# Side-chain replacements in a minibinder against a Planctomycetia GTP pyrophosphokinase

The binder covers a largely helical surface of a GTP pyrophosphokinase from Planctomycetia, where leucine, valine and methionine side chains form a nonpolar patch bordered by arginines and aspartates. All structures and outcomes here are computed, and none comes from a measurement.

Target sequence: MSDLDAALVLVTTHFRGVRDKSGAPYVLHCLRAMMGVQSLDAKIVAVMHDLVEDTSVTMDDLRQQGFSESVLTAVELVTHHPTDSYEDYVARIKANPIAREVKLADLRDNTDPRRVLLREGCEGRDTVRIQKYLLSHQFLTDEIDEPSYRRRMKALPTI

Starting binder, 65 residues: SSNPEDLSLDDLRIFLLFIFKKAGDKEAVEEIEEAETIDELIEILIKHIAKDKGFNDIFEEFFNQ

Predicted complex (target, then binder):
């Protein structure tokens, strides 16, 4: 019960009726993240990557489901808590191969020009969010180093 | 319309058809073929995914080709 089947049941249950910023079902984002990673463990983590962050599901709930330690560690790493800086969160992800692969797929989906819109009335916020995601992707792929990443993240507007 | 979700609708339909045809779920397949929106396809997934099918091998097959 602690495999991709179980992950899909949890995600479809807890994200039912939830929508992304463009109005599409949130489950679809989870499925695209899953499709963007290779190994079975990475697919399990990717489909669940927002489950603890955005729903009432806890890490203890996932542990009771019987997911492997590898999956549990990666899900915890990709869960961003509001009191944690985004750059600290991404830096911890970089050290874990599963979490890193999942976060890269998440960042690619959240910056895909075929789906990501500059919403009318929100263009400033949407632009800052896209810059944050692209900088994070560059850091996770070693295109920029950590000091440069942190400096450039601090330079982003706070709108 | 230039809605990016049009390609996502077709891709999602192809994925769900592969999954549920391989699982032998004729009811899900019929519903997927008749669905006209992403919302409908997601509801079909929600309705049928928990029917205790061993989807892991099917997923591996889809993702390998």
């Amino acid at each position: 019960m602690s495999d991709l089947d179980a992950a899909l049941v949890l995600v479809t249950t807890h994200f039912r009726g939830v929508r992304d910023k463009s109005g599409a079902p949130y489950v679809l984002h989870c499925l695209r993240a899953m499709m963007g990673v290779q190994s079975l463990d990475a697919k399990i983590v990717a489909v669940m990557h927002d489950l603890v962050e955005d729903t009432s599901v806890t890490m203890d709930d996932l542990r009771q489901q019987g997911f492997s330690e590898s999956v549990l560690t990666a899900v915890e790493l990709v869960t961003h808590h509001p009191t944690d800086s985004y750059e600290d969160y991404v830096a911890r992800i970089k050290a874990n191969p599963i979490a890193r692969e999942v976060k890269l797929a998440d960042l690619r989906d959240n910056t895909d020009p075929r789906r990501v819109l500059l919403r009318e009335g929100c263009e400033g916020r949407d632009t800052v969010r896209i810059q944050k995601y692209l900088l994070s992707h560059q850091f996770l792929t070693d295109e920029i180093d950590e000091p440069s990443y942190r400096r450039r993240m601090k330079a982003l507007p706070t709108i | 319309s230039s809605n990016p979700e049009d390609l996502s609708l077709d891709d999602l339909r192809i994925f769900l058809l592969f999954i549920f045809k391989k699982a032998g779920d004729k009811e899900a397949v019929e519903e997927i073929e008749e669905a006209e929106t992403i919302d409908e396809l997601i509801e079909i997934l929600i309705k049928h995914i928990a029917k205790d099918k061993g989807f892991n091998d099917i997923f591996e097959e889809f993702f390998n080709q």

Each variant is built on the running best, initially the starting binder.

## Leucine 45 to phenylalanine, phenylalanine 63 to isoleucine

Binder Leu45, in helix 3, rests against target Thr12, while Phe63, in helix 4, meets target Met35 and Lys43. Predicted binding weakens relative to the running best. The variant cannot be placed reliably on the target. Crowding at position 45 or lost packing at 63 could be responsible.

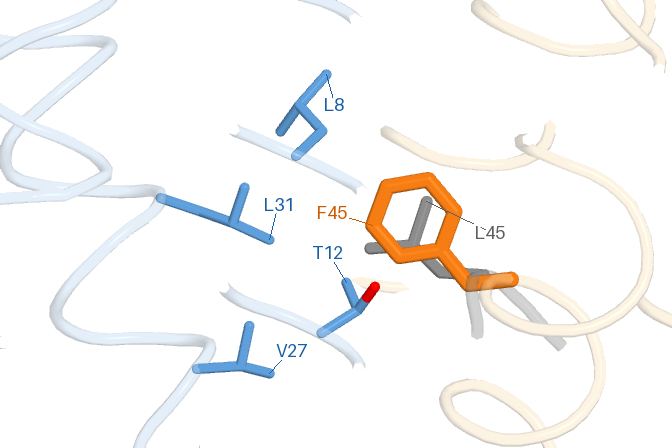
Leucine 45 to phenylalanine, with the old side chain gray, the new one orange, and target Leu8, Thr12, Val27 and Leu31 blue. Dashes in these pictures mark polar contacts in a single prediction; some don't hold up in repeat predictions, and the text doesn't count them.

## Isoleucine 42 to histidine

Ile42, in binder helix 3, lies against target Pro25 and Val27. With histidine, modelled binding comes out far weaker than for the running best. No dependable bound arrangement emerges, probably because a polar ring suits these nonpolar neighbors poorly.

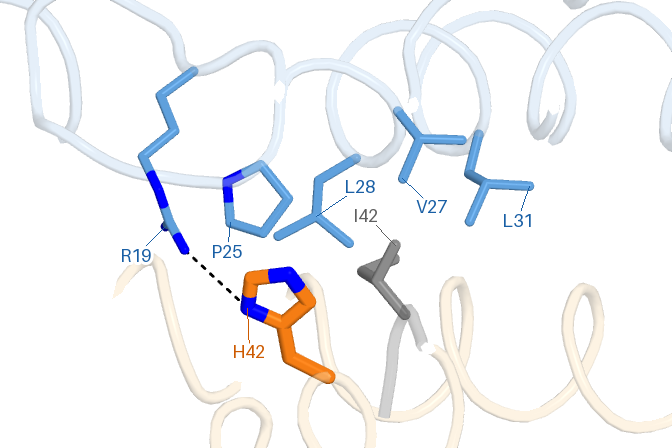
Isoleucine 42 to histidine, near target Pro25, Val27, Leu28 and Leu31.

## Phenylalanine 55 to tryptophan, asparagine 56 to arginine

Binder loop residue Phe55 touches target Asp5 and hydrogen-bonds to it through the backbone; Asn56, in binder helix 4, hydrogen-bonds to target Asp3. With both replaced, the binder is predicted to bind far worse. Its placement is uncertain. Either larger side chain may disturb these closely spaced hydrogen bonds.

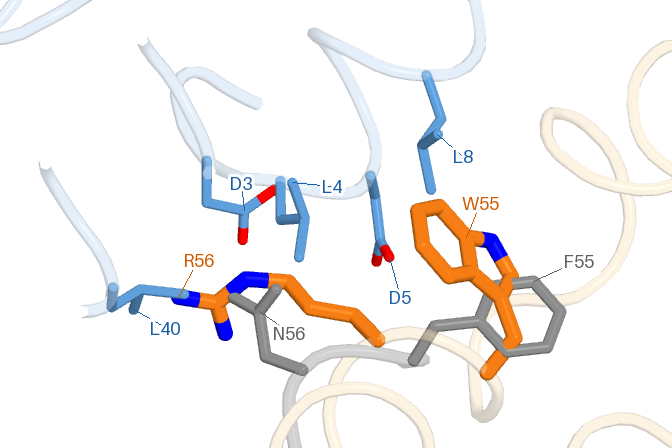
Phenylalanine 55 to tryptophan and asparagine 56 to arginine, overlaid on the earlier design's pose near target Asp3, Asp5 and Leu40.

## Aspartate 39 to glutamine

Asp39, in binder helix 3, forms a salt bridge with target Arg19. Benchmarked against the running best, the glutamine variant ranks far lower for predicted binding. No reliable complex results, suggesting that a neutral amide cannot stand in for the negative charge facing this arginine.

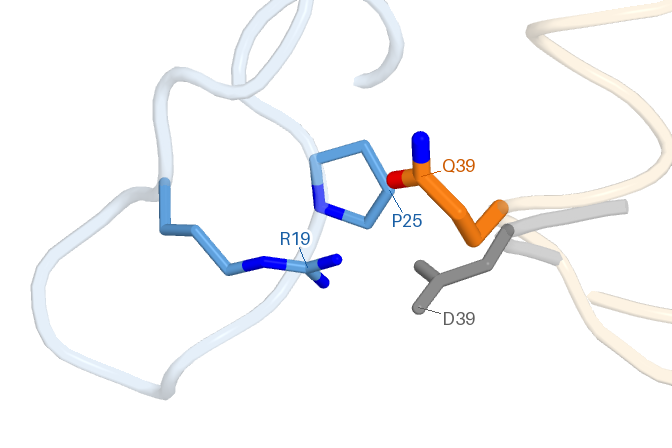
Aspartate 39 to glutamine, overlaid on the earlier design's pose beside target Arg19 and Pro25.

## Isoleucine 42 to valine, aspartate 52 to histidine

Binder Ile42 contacts target Pro25 and Val27, whereas Asp52, in a binder loop, has no lasting target contact. Predicted binding improves greatly, and the variant becomes the running best, with both replacements carried forward.

Val42 keeps the same partners. Elsewhere, binder Phe15 gains target Met34, binder Leu45 gains target Leu31, and binder Asp6 approaches the like-charged target Asp112. The smaller valine may let the surfaces settle closer, but its effect cannot be separated from that of His52.

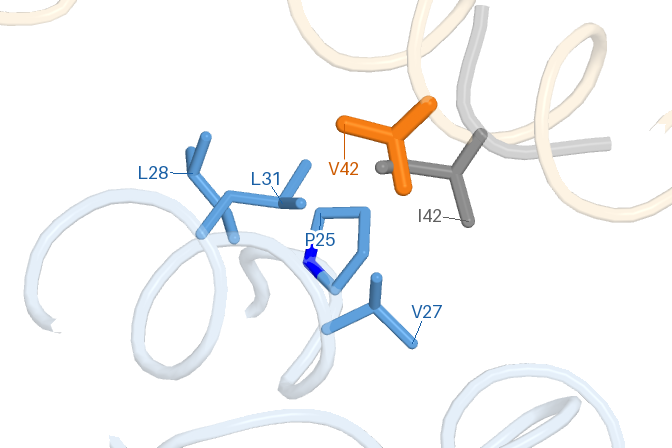
Isoleucine 42 to valine, with target Pro25, Val27, Leu28 and Leu31.

## Leucine 12 to alanine

Leu12, in binder helix 1, only grazes target Leu31. With alanine, computed binding comes out far weaker than for the running best. Ala12 makes no consistent contact, and the binder shifts. Its Glu5 loses target Gly36 and the salt bridge to target Arg108, although binder Glu43, Phe55 and Asn56 gain contacts. Leucine may therefore support the binder's shape or seating.

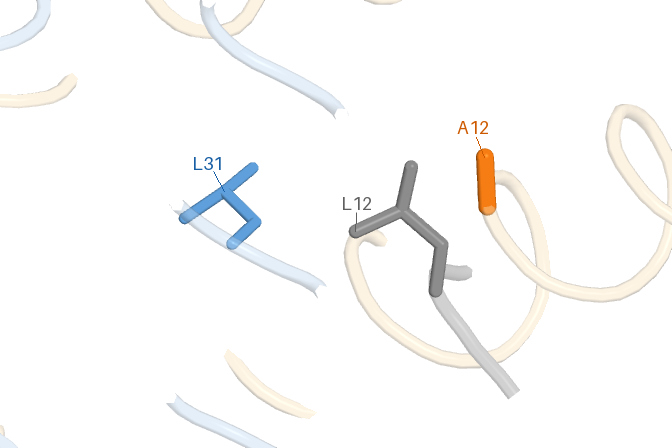
Leucine 12 to alanine, beside target Leu31.

## Phenylalanine 15 to tyrosine, isoleucine 49 to phenylalanine

Phe15, in binder helix 1, sits against target Met34 and Met35; Ile49, in binder helix 3, covers target Leu8, Val9 and Thr12. With this pair of replacements, the binder ends up with far worse predicted binding. It finds no trustworthy position. A hydroxyl among methionines or an oversized ring at position 49 could each be costly.

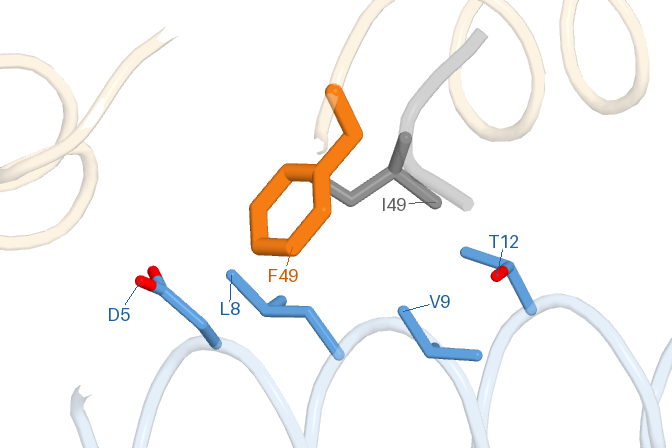
Isoleucine 49 to phenylalanine, with target Asp5, Leu8, Val9 and Thr12.

## Leucine 45 to tyrosine, isoleucine 49 to leucine

Binder Leu45 touches target Thr12 and Leu31, and Ile49, a helical turn along, touches target Leu8, Val9 and Thr12. Against the running best, this variant ranks far lower for modelled binding. Its contacts cannot be assigned with confidence. Burying a bulky, polar tyrosine is a plausible penalty, though the altered branching at 49 may contribute.

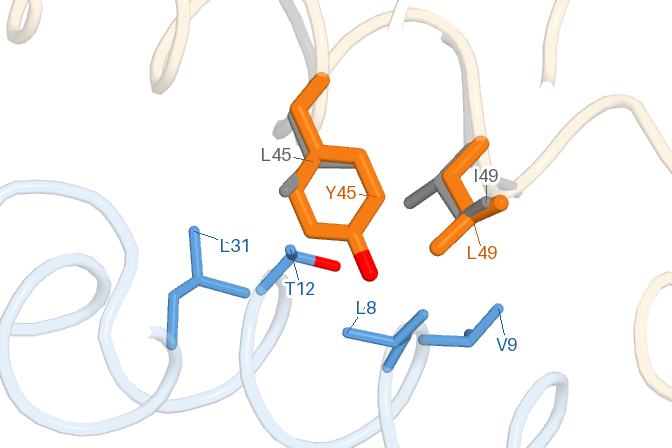
Leucine 45 to tyrosine and isoleucine 49 to leucine, overlaid on the earlier design's pose with target Leu8, Val9, Thr12 and Leu31.

## Phenylalanine 15 to isoleucine

The ring of binder Phe15 lies against target Met34 and Met35. Predicted binding weakens sharply relative to the running best. No well-defined complex emerges. Methionines pack well around aromatic rings, and the shorter, branched isoleucine probably cannot fill the same space.

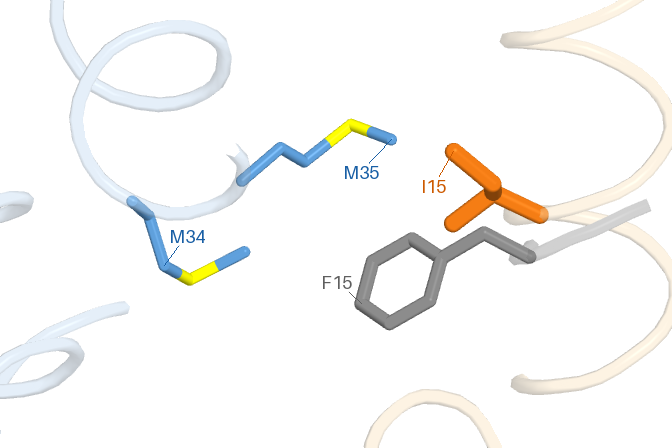
Phenylalanine 15 to isoleucine, beside target Met34 and Met35.

## Aspartate 6 to glutamine

Binder loop residue Asp6 forms a salt bridge with target Arg114 but sits near the negative target Asp112. With glutamine, predicted binding comes out far weaker than for the running best. Gln6 touches and hydrogen-bonds to Arg114, while binder Glu5 loses target Gly36. The loop may sit less well, though these modest changes do not fully explain the drop.

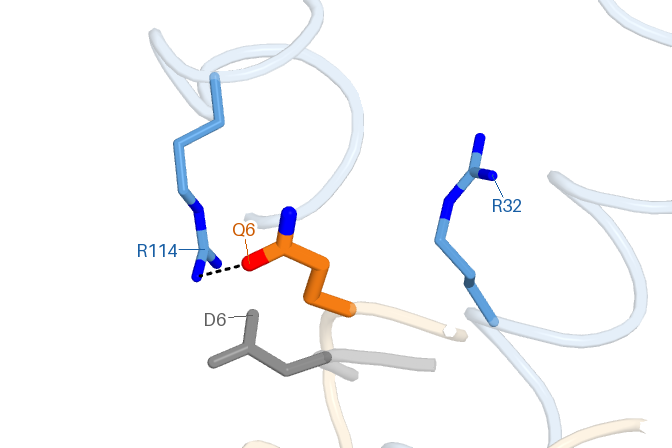
Aspartate 6 to glutamine, with target Arg32 and Arg114.

## Isoleucine 46 to alanine

Ile46, in binder helix 3, presses against target Thr12 and Arg16. With alanine there, the binder is predicted to bind far better, and this variant becomes the running best.

Ala46 retains both partners. Binder Glu43 forms a salt bridge with target Arg16, and binder Asn56 reaches target Leu40. Binder Asp6 is no longer close to target Asp112, and binder Ile49 gives up target Thr12. Removing bulk plausibly leaves Arg16 room to pair with Glu43.

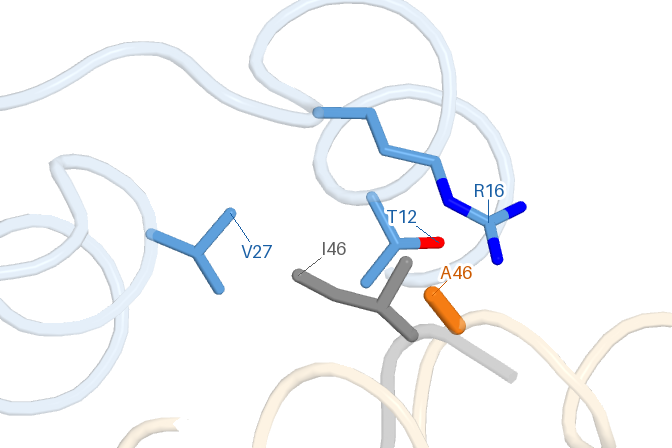
Isoleucine 46 to alanine, with target Thr12, Arg16 and Val27.

## Phenylalanine 55 to methionine

Binder Phe55 meets target Asp5 through packing and a backbone hydrogen bond. Benchmarked against the running best, the methionine variant ranks higher for predicted binding and is carried forward. Met55 keeps both interactions, so the contacts do not explain the gain; a flexible side chain may simply fit this loop more easily.

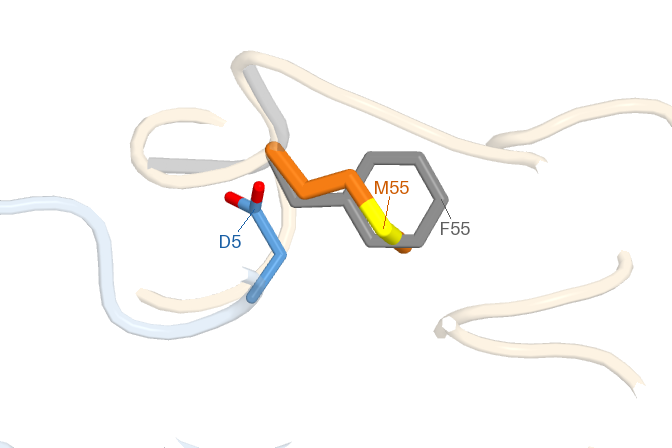
Phenylalanine 55 to methionine, beside target Asp5.

## Leucine 12 to isoleucine, aspartate 39 to lysine

Binder Leu12 brushes target Leu28 and Leu31, while binder Asp39 pairs with target Arg19 and touches Pro25. Computed binding weakens greatly relative to the running best.

Ile12 grazes only Leu28, Lys39 has no stable partner, and the binder moves. Its Val42 loses target Pro25, and its Glu43 and Ala46 lose target Arg16. Repulsion between lysine and Arg19 would fit the earlier glutamine result at 39, although Ile12 may share responsibility.

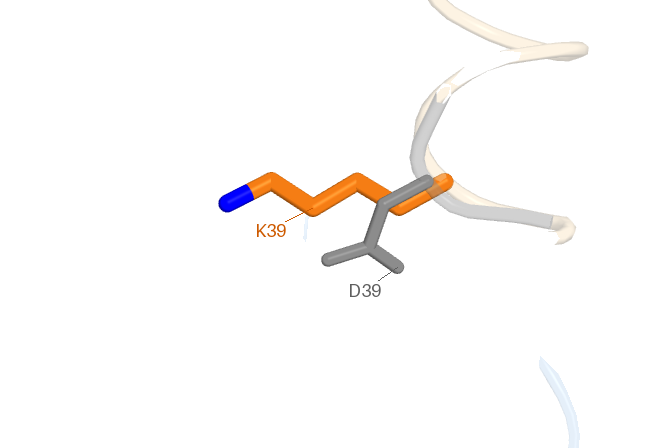
Aspartate 39 to lysine, with the old binder overlaid on the new pose and no target residue near enough to draw.

## Glycine 54 to tyrosine

Gly54, in a binder loop, makes a backbone hydrogen bond to target Asp5. With tyrosine, predicted binding comes out about equal to the running best, which keeps glycine. Tyr54 preserves the bond and adds no contact, suggesting that the backbone does the work here.

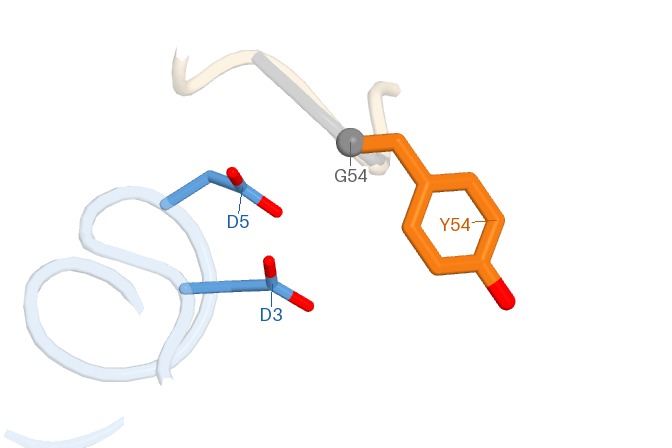
Glycine 54 to tyrosine, near target Asp3 and Asp5.

## Asparagine 56 to methionine

Binder Asn56 now hydrogen-bonds to the backbone of target Ser2 and Leu4 and touches target Leu40. With methionine, the binder ends up with worse predicted binding. Met56 contacts target Asp3 and Leu40 and makes a backbone hydrogen bond to Asp3. These interactions apparently fail to compensate for losing the hydrogen bonds of the amide.

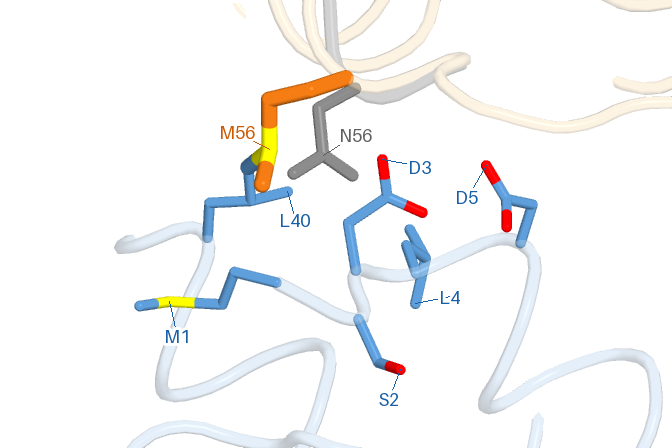
Asparagine 56 to methionine, with target Ser2, Asp3, Leu4 and Leu40.

## Glutamate 5 to tyrosine, valine 42 to isoleucine

Binder loop residue Glu5 touches target Gly36 and forms a salt bridge with target Arg108; binder Val42 contacts target Pro25 and Val27. Against the running best, this variant ranks about equally for predicted binding, and neither replacement is kept.

Tyr5 lies against both former partners, hydrogen-bonding to Arg108 and the Gly36 backbone, and Ile42 keeps valine's contacts. Binder Phe63 gains target Met34, while binder Leu45 and Ala46 lose target Leu31 and Arg16, respectively. The replacements may offset each other, or both may be nearly neutral.

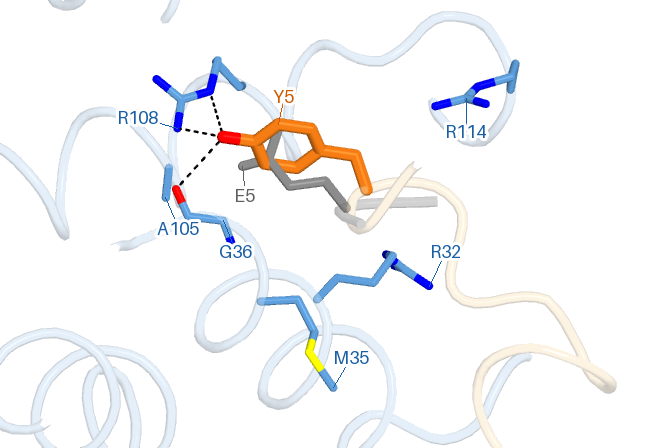
Glutamate 5 to tyrosine, with target Met35, Gly36, Ala105 and Arg108.

## Lysine 53 to arginine

Lys53, in a binder loop, makes only glancing contact with target Asp5. Predicted binding is essentially unchanged relative to the running best, and lysine stays. Arg53 is equally peripheral, so exchanging one positive side chain for another probably matters little.

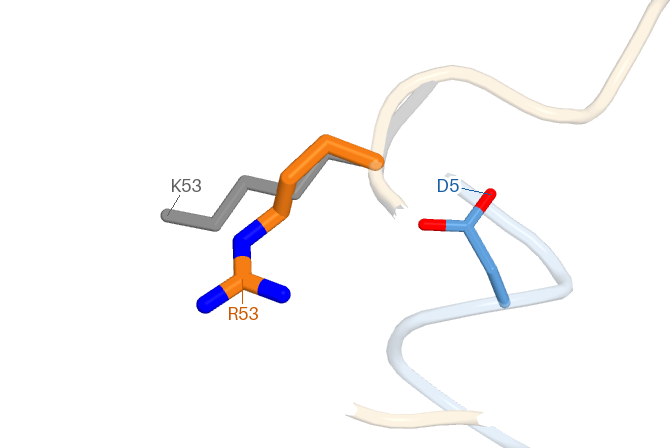
Lysine 53 to arginine, near target Asp5.

## Aspartate 6 to histidine

Binder Asp6 holds its salt bridge to target Arg114. With histidine, modelled binding comes out about equal to the running best, which retains aspartate. His6 rests against Arg114 without the salt bridge. Charge loss alone therefore seems unlikely to explain the glutamine result: ring packing may compensate here, or the intervening replacements may make the position more tolerant.

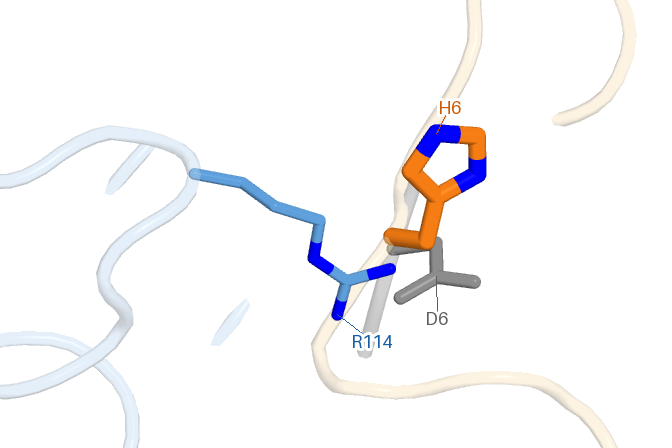
Aspartate 6 to histidine, beside target Arg114.

## The resulting design and what the target favors

The overall best design carries isoleucine 42 to valine, isoleucine 46 to alanine, aspartate 52 to histidine and phenylalanine 55 to methionine. Its predicted binding is far better than that of the starting binder, and its interface is modelled with confidence.

Final sequence: SSNPEDLSLDDLRIFLLFIFKKAGDKEAVEEIEEAETIDELVEILAKHIAKHKGMNDIFEEFFNQ

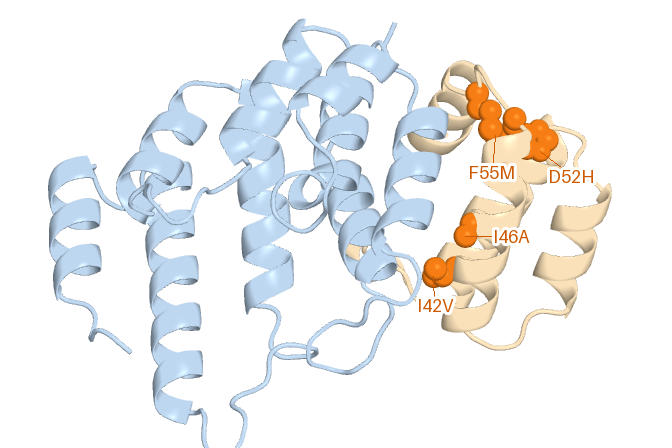
The whole final complex, with the target pale blue, the binder pale orange and side chains that differ from the start as orange spheres.

The predictions favor a nonpolar center of closely matched size. Binder position 15 prefers phenylalanine against target Met34 and Met35. Position 42 suits valine or isoleucine against target Pro25 and Val27, and position 46 prefers the small alanine beside target Thr12 and Arg16. Binder Leu45 and Ile49 are best retained, although their replacements come only in paired variants. Binder Leu7, Ile38, Phe59 and Phe63 complete the modelled nonpolar surface.

At the edges, the predictions favor acidic side chains facing target arginines, most clearly binder Asp39 opposite Arg19 and, judging from contacts, binder Glu43 opposite Arg16. Binder Glu5 and Asp6 pair with target Arg108 and Arg114, though polar rings appear able to substitute. Near the target's amino terminus, the favored binder has asparagine at 56, methionine at 55 and backbone hydrogen bonds to target Asp5.

The predictions argue against glutamine at binder positions 6 and 39, histidine at 42, and trimming Leu12 to alanine despite its slight contact. They also suggest avoiding positive charge at 39 and aromatic bulk at 45 or 49.